Designing a minibinder against a HigA antitoxin

The target was a bacterial addiction module antidote protein of the HigA family, the antitoxin half of a toxin-antitoxin pair.

Target sequence: MIPTNRRLTHPGTILKEMYLKPQDVSLRALSEAAGISRKHLSRIVNGHVGISPEVAMKLAAALDTTPELWINAQRNVDMYDARQRLSEWKPTRVFGELQPLEGEARTAGRKSERR

The starting design was a helical minibinder of 66 residues: MNLRELIDYMIKNYDLTEKQIKILRGMQKGLDELLAKPMSEEEKAEADAEYVPIARMQFNVWMQQQ

Co-folded model of the target and the binder:
Amino acid sequence: MIPTNRRLTHPGTILKEMYLKPQDVSLRALSEAAGISRKHLSRIVNGHVGISPEVAMKLAAALDTTPELWINAQRNVDMYDARQRLSEWKPTRVFGELQPLEGEARTAGRKSERR
Amino acid sequence: MNLRELIDYMIKNYDLTEKQIKILRGMQKGLDELLAKPMSEEEKAEADAEYVPIARMQFNVWMQQQ
């Protein structure tokens, strides 16, 4: 569930604070173990780039986690950010709606207006 | 259950190796350093709760490898 009080932690912060720092793993060591360039890892850790499925699989193997940990963390941040960008957005049309039988009562499908 | 409580429970109730205990305590230390930044108490609680599944997943991986 996406929290409403703060932006979710970027998976790069999780990687740095919960896996690398506690185990004293340098970016160089992780780069060599996982086959991900140090530059790419630095960008991930600093929150400048997200984690792709390939990177998630490599991190999982090197850190003995599941790939889902990384993918889900990335998806949650992406969804949170998208919700903020789309807070007032609405589609011009919703397909598949049946004609209302009792007139033109609009359903409140404006999630971007409620939080 | 917050992260500290979960980690304490795991350490007290399971025969974890010294390396595994160090990793779990390091996770708590990493979270504590993150929470040292200015945040409301609600934001701190959400951050703590966000990290609990990470510790559970890691513990489950160790238990399945035995």

The site on the target combined helices and loops. The helices supplied I14, E17, M18, Y19, P22, Q23, E68, L69 and N72, and the loops supplied P3, T4, R6, L8, T9 and D64 through T66. The binder faced this surface with its second and third helices. All structures and outcomes here were computed, and none was confirmed by experiment. Each round made mutations in the binder and compared the result with the baseline, the best design up to that point.

Round 1. The mutations E33→D and Q58→Y scored below the baseline. Binder E33 had formed a salt bridge with target K21 while lying near the like-charged E17, and binder Q58 had hydrogen bonded to the backbone of target D64. A shorter acid might have missed the lysine, and a ring might have disrupted the backbone bond, but the variant could not be placed reliably enough to tell.

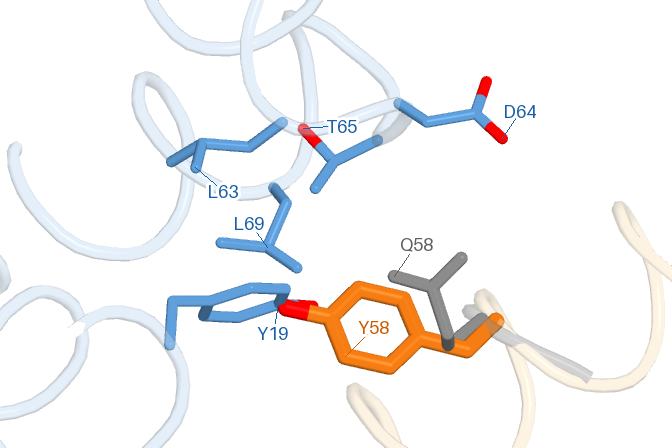
Q58→Y overlaid on the baseline pose near target Y19, D64, T65 and L69, with the old side chain gray, the new one orange and target residues blue. In every panel, a dashed line is a polar contact in that particular model; the discussion ignores those that don't recur across predictions.

Round 2. With E43→R and E46→M, predicted affinity decreased. Both glutamates, on the binder's third helix, had rested against target R6, and E46 had also hydrogen bonded to target N5. No dependable pose emerged. Removing acids and adding a positive charge beside an arginine was plausibly unfavorable.

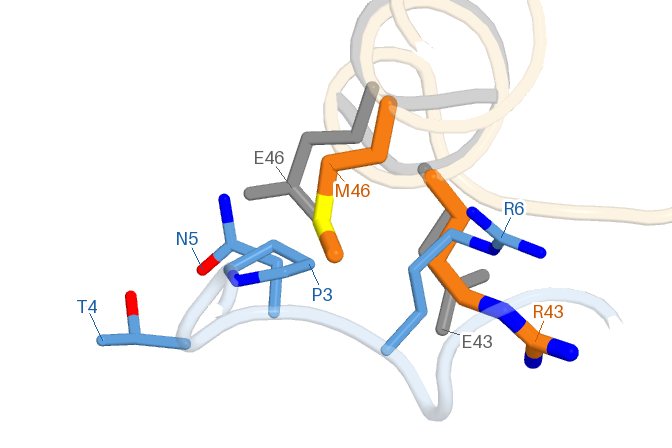
E43→R and E46→M overlaid on the baseline pose, with target P3, T4, N5 and R6.

Round 3. A variant carrying M27→V, E46→W and Q65→Y scored below the baseline. Binder M27 had lain against target M18 and Y19, while binder E46 and Q65 had hydrogen bonded to target N5 and D64, respectively. The mutations shortened a hydrophobic side chain and put rings in place of flexible polar groups. The binding mode became uncertain, and the cost could not be apportioned.

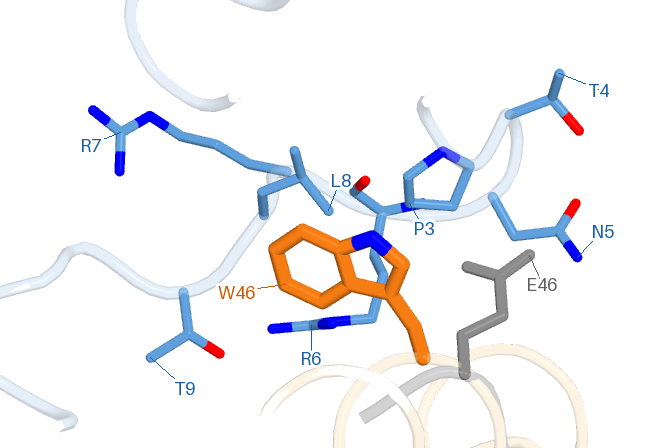
E46→W overlaid on the baseline pose, beside the target segment from P3 to T9.

Round 4. Combining I23→E, L34→E and W62→K decreased predicted affinity. Binder I23 had leaned on target Q23, binder W62 had only grazed target D64, and binder L34 had no lasting partner on the target. The new complex was poorly defined. Exchanging hydrophobic residues for charged ones might have disturbed the binder's own fold as well as its interface.

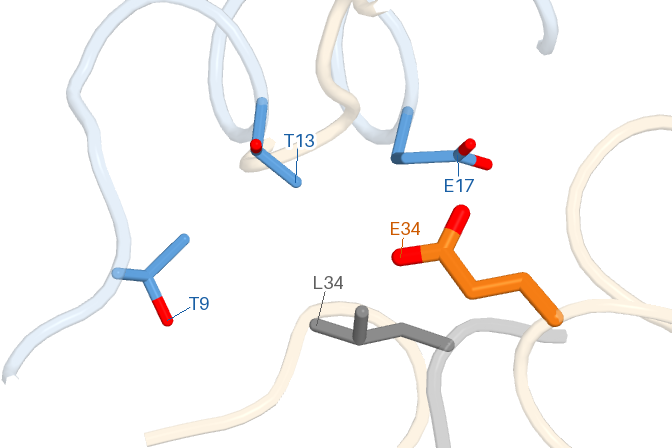
L34→E overlaid on the baseline pose, with target T9, T13 and E17.

Round 5. The pair I23→T and E42→L scored below the baseline. Binder E42 had been only marginally in contact with target N5, whereas binder I23 had sat against target Q23. Threonine kept isoleucine's branching but offered less nonpolar surface, a possible cause that could not be checked without a trustworthy pose.

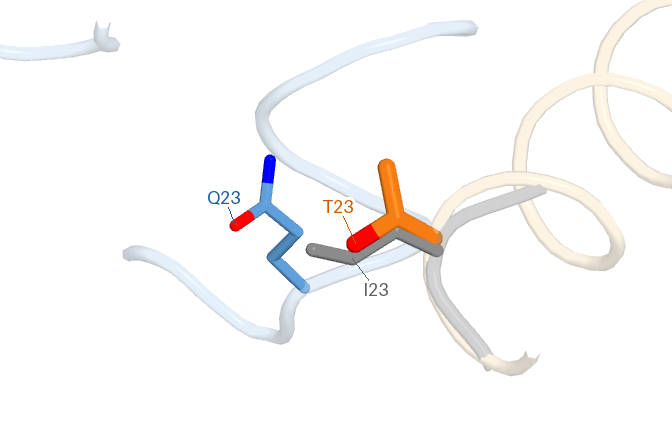
I23→T overlaid on the baseline pose, next to target Q23.

Round 6. Predicted affinity decreased with E50→N and Q58→K. Binder E50 had formed a salt bridge with target R6, rested against L8 and T9, and hydrogen bonded to both the side chain and backbone of T9. Asparagine lacked its charge and reach, and lysine changed the group that had met the backbone of target D64. The variant settled into no clear position on the target.

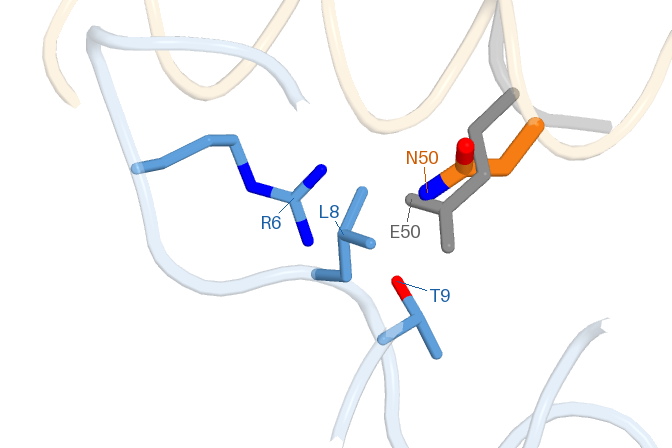
E50→N overlaid on the baseline pose, with target R6, L8 and T9.

Round 7. Together, L34→F, I54→E and Q58→S scored below the baseline. Binder I54 had nestled against target I14, M18 and Y19, a greasy patch likely to be a poor home for a carboxylate. Serine was probably too short to copy Q58's bond to the target D64 backbone, and binder L34 had made no persistent target contact. The pose was again unreliable, so these explanations remained tentative.

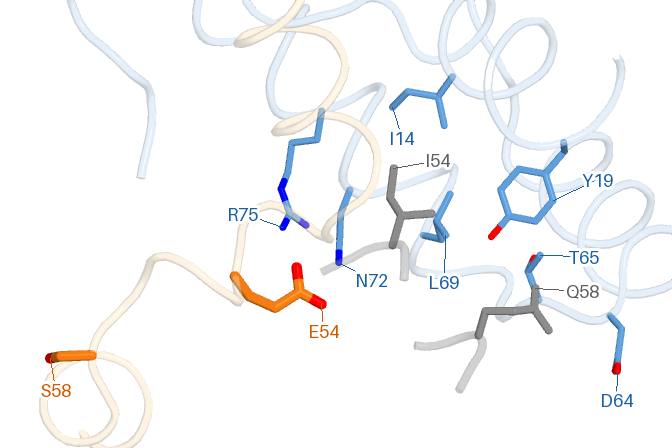
I54→E and Q58→S overlaid on the baseline pose, with target I14, Y19, D64, T65 and L69.

Round 8. The mutations M27→F, E43→W and Y51→L left predicted affinity about unchanged. Binder F27 covered target M18 and Y19 as methionine had, and binder W43 still lay against target R6. Binder L51 kept its contact with target M18 but lost the tyrosine's packing and hydrogen bond with T9. Either that loss mattered little or the other mutations offset it. The starting design remained the baseline.

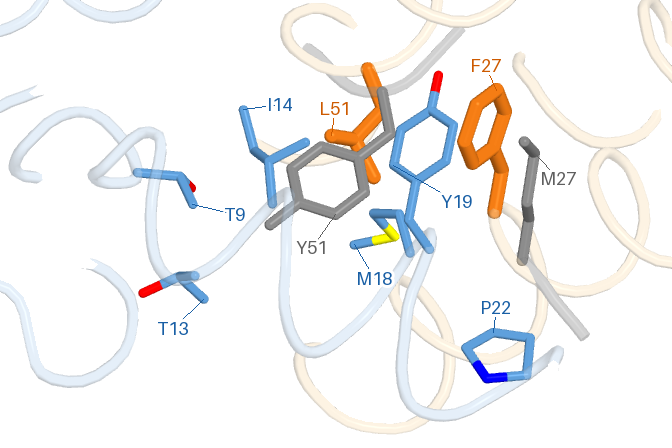
Y51→L and M27→F, with target T9, I14, M18 and Y19.

Round 9. With G30→V and P38→E, predicted affinity increased greatly. Binder G30, in the second helix, had scarcely reached target E17, whereas valine pressed against both E17 and M18. Binder position 38, in a loop, had no steady target partner before or after. Binder E43 also gained contact with target N5, and binder E33 no longer sat near the like-charged target E17. Filling the space beside M18 was the likeliest source of the gain, although valine was not tested alone. Both mutations entered the baseline.

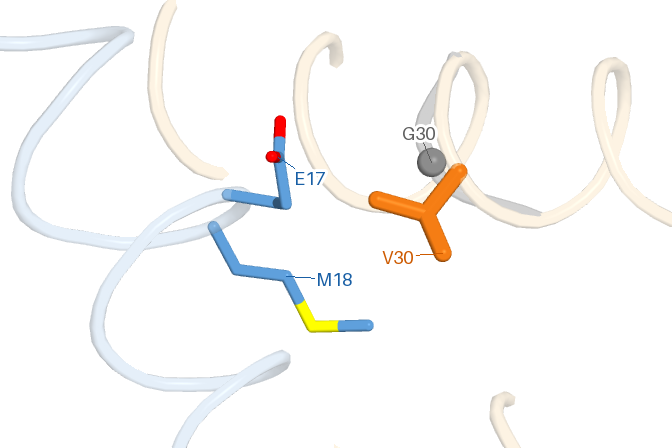
G30→V beside target E17 and M18, with the earlier binder overlaid on the variant's pose.

Round 10. The variant with K19→I and E50→D scored below the new baseline. Binder I19 made fuller contact with target Q23 than lysine had. Binder D50 kept the salt bridge to target R6 but lost the packing on L8 and T9 and the hydrogen bonds to T9, and binder E42 lost a hydrogen bond to target N5. This suggested that charge alone was insufficient at position 50, where glutamate's extra methylene provided reach.

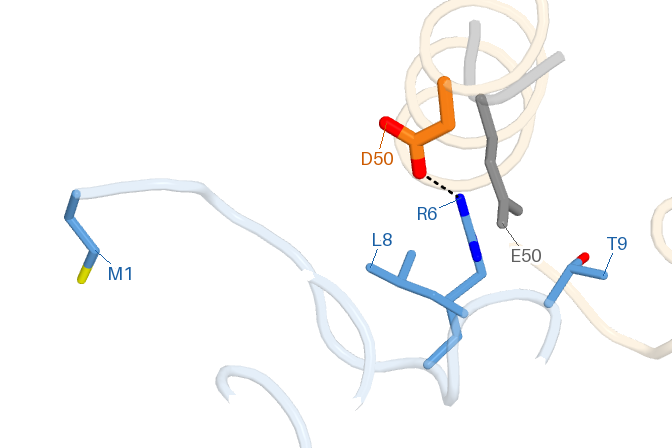
E50→D, with target R6, L8 and T9.

Round 11. G26→Q and Q58→M brought a large decrease in predicted affinity. Binder G26 had lain just within reach of target E17, M18 and P22, perhaps leaving too little room for glutamine. In this baseline, binder Q58 packed against target Y19 and hydrogen bonded to it and to the D64 backbone, polar roles that methionine was ill suited to fill. No credible pose was available to test either idea.

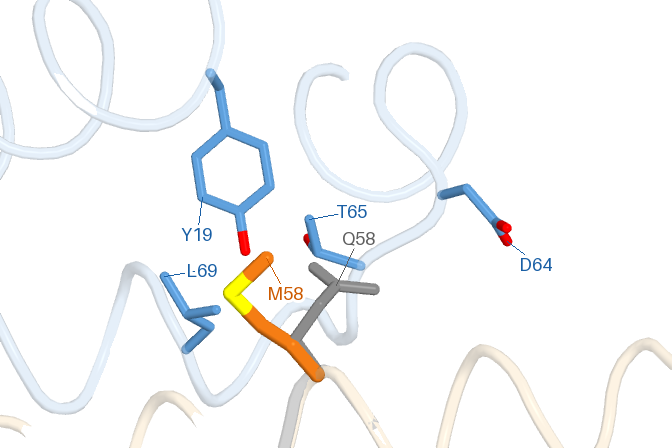
Q58→M overlaid on the baseline pose, with target Y19, D64, T65 and L69.

Round 12. The set M39→R, A49→F and E50→Y scored far below the baseline. Binder R39 lost methionine's faint contact with target R6, while binder F49 newly reached target M1. Binder Y50 bonded to the backbone of target M1 and lay against P3, T9 and N76, giving up the R6 salt bridge and the hydrogen bonds to T9. Binder Y51 also lost its bond to target T9, and binder E33 again approached target E17. The new packing apparently did not repay these polar losses.

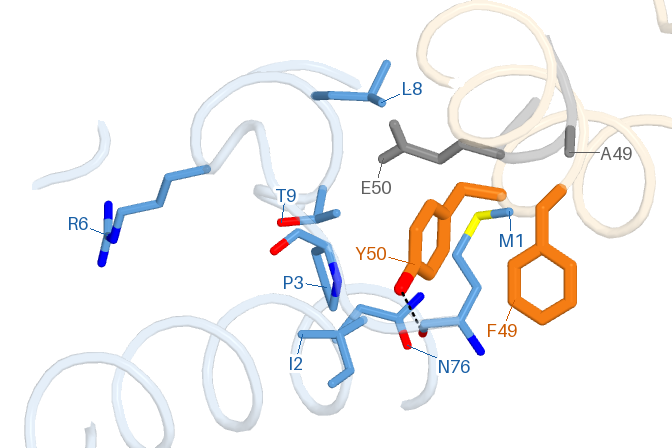
E50→Y and A49→F, with target M1, P3, R6, T9 and N76.

Round 13. Predicted affinity increased with G26→A and I54→L. Binder A26 set its methyl group against target P22, which glycine had only brushed. Binder I54 had been touching target I14 and L69 in this baseline, and leucine added M18, while binder E43 lost contact with target N5. Both mutations plausibly improved the hydrophobic fit with little added bulk, and both new residues generally favor helices. Their shares could not be separated, and both were carried forward.

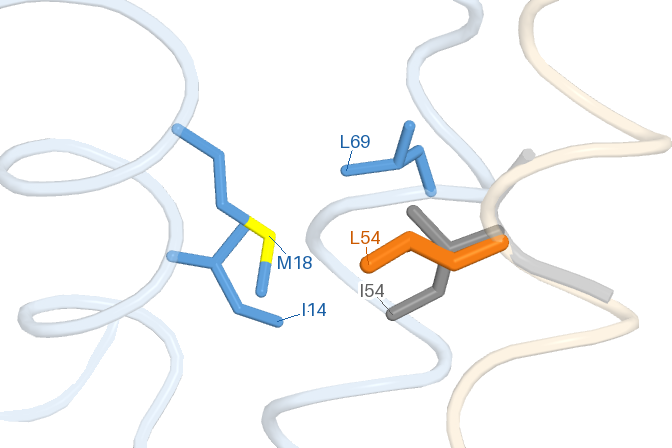
I54→L, with target I14, M18 and L69.

Round 14. V30→L, M57→H and Q58→R scored far below the updated baseline. Binder L30 kept valine's partners, target E17 and M18. Binder H57 retained methionine's contact with target L69, reached T65 and hydrogen bonded to T66. Binder R58 still lay against target Y19 but traded the bonds to Y19 and the D64 backbone for one to the M18 backbone. Binder I23, Y51 and L54 lost packing against target Y19, T9 and L69, respectively, so the new bonds seemed to come at the expense of the surrounding fit.

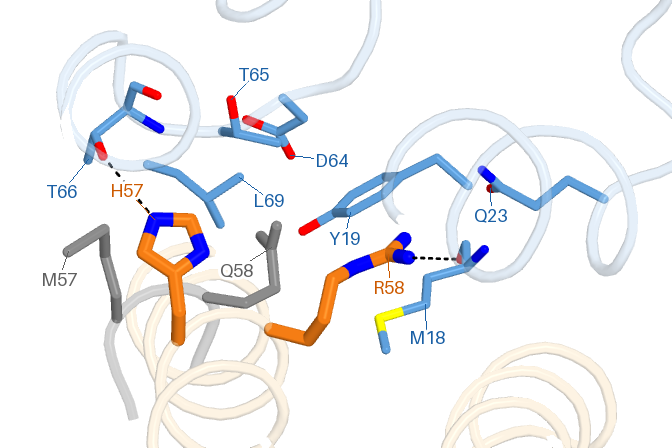
M57→H and Q58→R, with target M18, Y19, D64, T65, T66 and L69.

Round 15. Predicted affinity decreased sharply for E46→D, E50→L and L54→Y. Binder D46 touched target I2 in place of P3 and N5, losing the hydrogen bond to N5. Binder L50 kept contact with target L8 but could not bond to R6 or T9. Binder Y54 met target I14 and A73 but left M18 and L69. Both the polar network and the hydrophobic patch thus appeared less well matched.

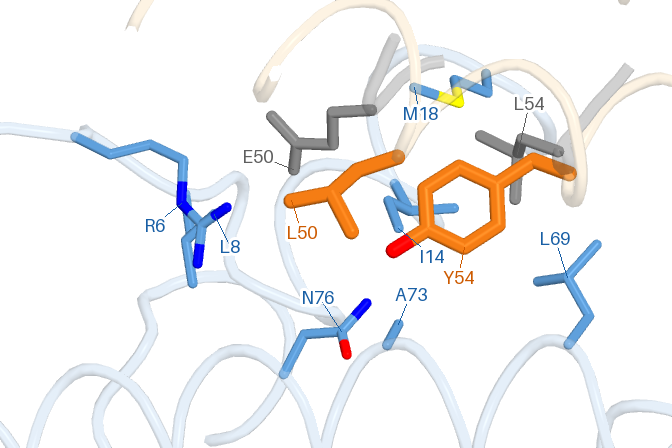
L54→Y and E50→L, with target R6, L8, I14, M18, L69 and A73.

Round 16. The combination K22→R, E50→K and L54→Y scored far below the baseline. Binder K22 had rested on target P22, and arginine was a conservative replacement. Lysine at binder position 50 reversed the charge that had paired with target R6, and tyrosine was bulkier than the leucine that had fitted among target I14, M18 and L69. Repulsion and crowding were reasonable suspects, though the pose was too uncertain to confirm them.

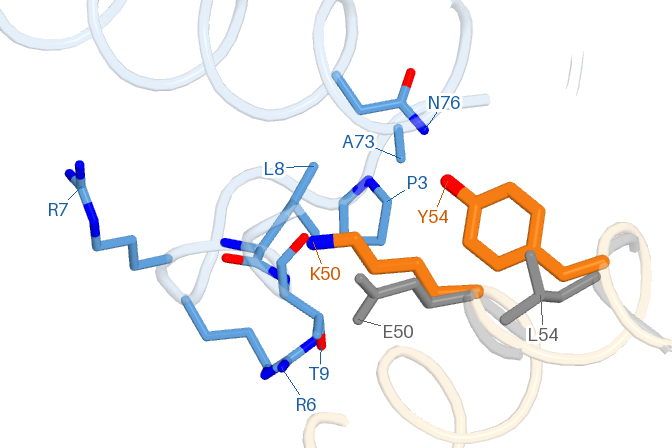
L54→Y and E50→K overlaid on the baseline pose, with target R6, L8, T9, A73 and N76.

Round 17. A design with K19→N, P53→E and Q65→S scored above the baseline. Binder N19 sat against target Q23, which lysine had hardly reached. Binder S65 lost glutamine's hydrogen bond to target D64, and binder position 53 had no stable target contact in either form. Binder V30 and A47 also lost contact with target E17 and R6, respectively. The contacts did not readily explain the gain, though removing a proline might have steadied the third helix. All three mutations were kept.

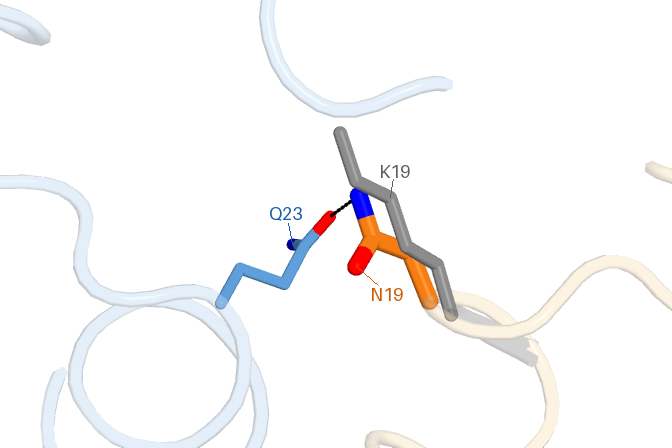
K19→N, next to target Q23.

Round 18. E50→L with L54→F decreased predicted affinity. Binder L50 again held only target L8, without the salt bridge to R6 or the hydrogen bonds to T9. Binder F54 kept target I14 but lost M18 and L69, much as tyrosine had, and binder Y51 no longer packed against target T9. Contacts gained by binder V30 with target E17 and binder M39 with target R6 apparently did not compensate.

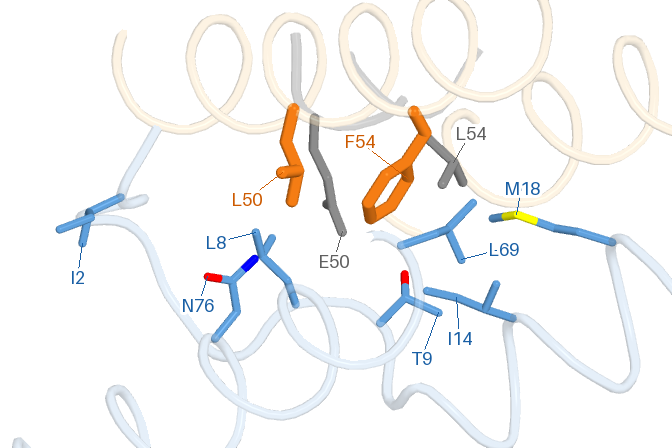
E50→L and L54→F, with target L8, T9, I14, M18 and L69.

The best design overall came from round 17 and carried K19→N, G26→A, G30→V, P38→E, P53→E, I54→L and Q65→S. It scored far above the starting design, and its interface was predicted with confidence.

Final sequence: MNLRELIDYMIKNYDLTENQIKILRAMQKVLDELLAKEMSEEEKAEADAEYVELARMQFNVWMQSQ

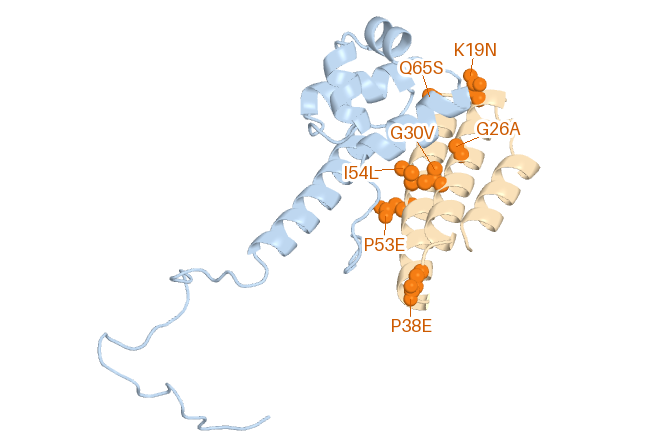
The whole final complex, with the target pale blue, the binder pale orange and the side chains that differ from the start as orange spheres.

The predictions favored a binder that covered the target's hydrophobic patch with modestly sized side chains. Binder L54 lay against target I14, M18 and L69, with binder M27, V30 and Y51 also meeting M18. Binder A26 and K22 covered target P22, binder N19 and I23 met target Q23, and binder M57 and V61 extended the surface across target D64 to T66, E68 and L69. Small nonpolar residues in place of the glycines at binder positions 26 and 30 accompanied increases in predicted affinity.

On either side of that patch, the predictions favored polar side chains with enough reach: glutamate at binder position 50 for target R6 and T9, and glutamine at 58 for target Y19 and the D64 backbone. Every variant replacing either one scored below its baseline. They also argued against a ring or an acid at binder position 54, and against charged or polar replacements for I23. Because mutations always came in groups, these preferences were inferred from recurring patterns and were never isolated.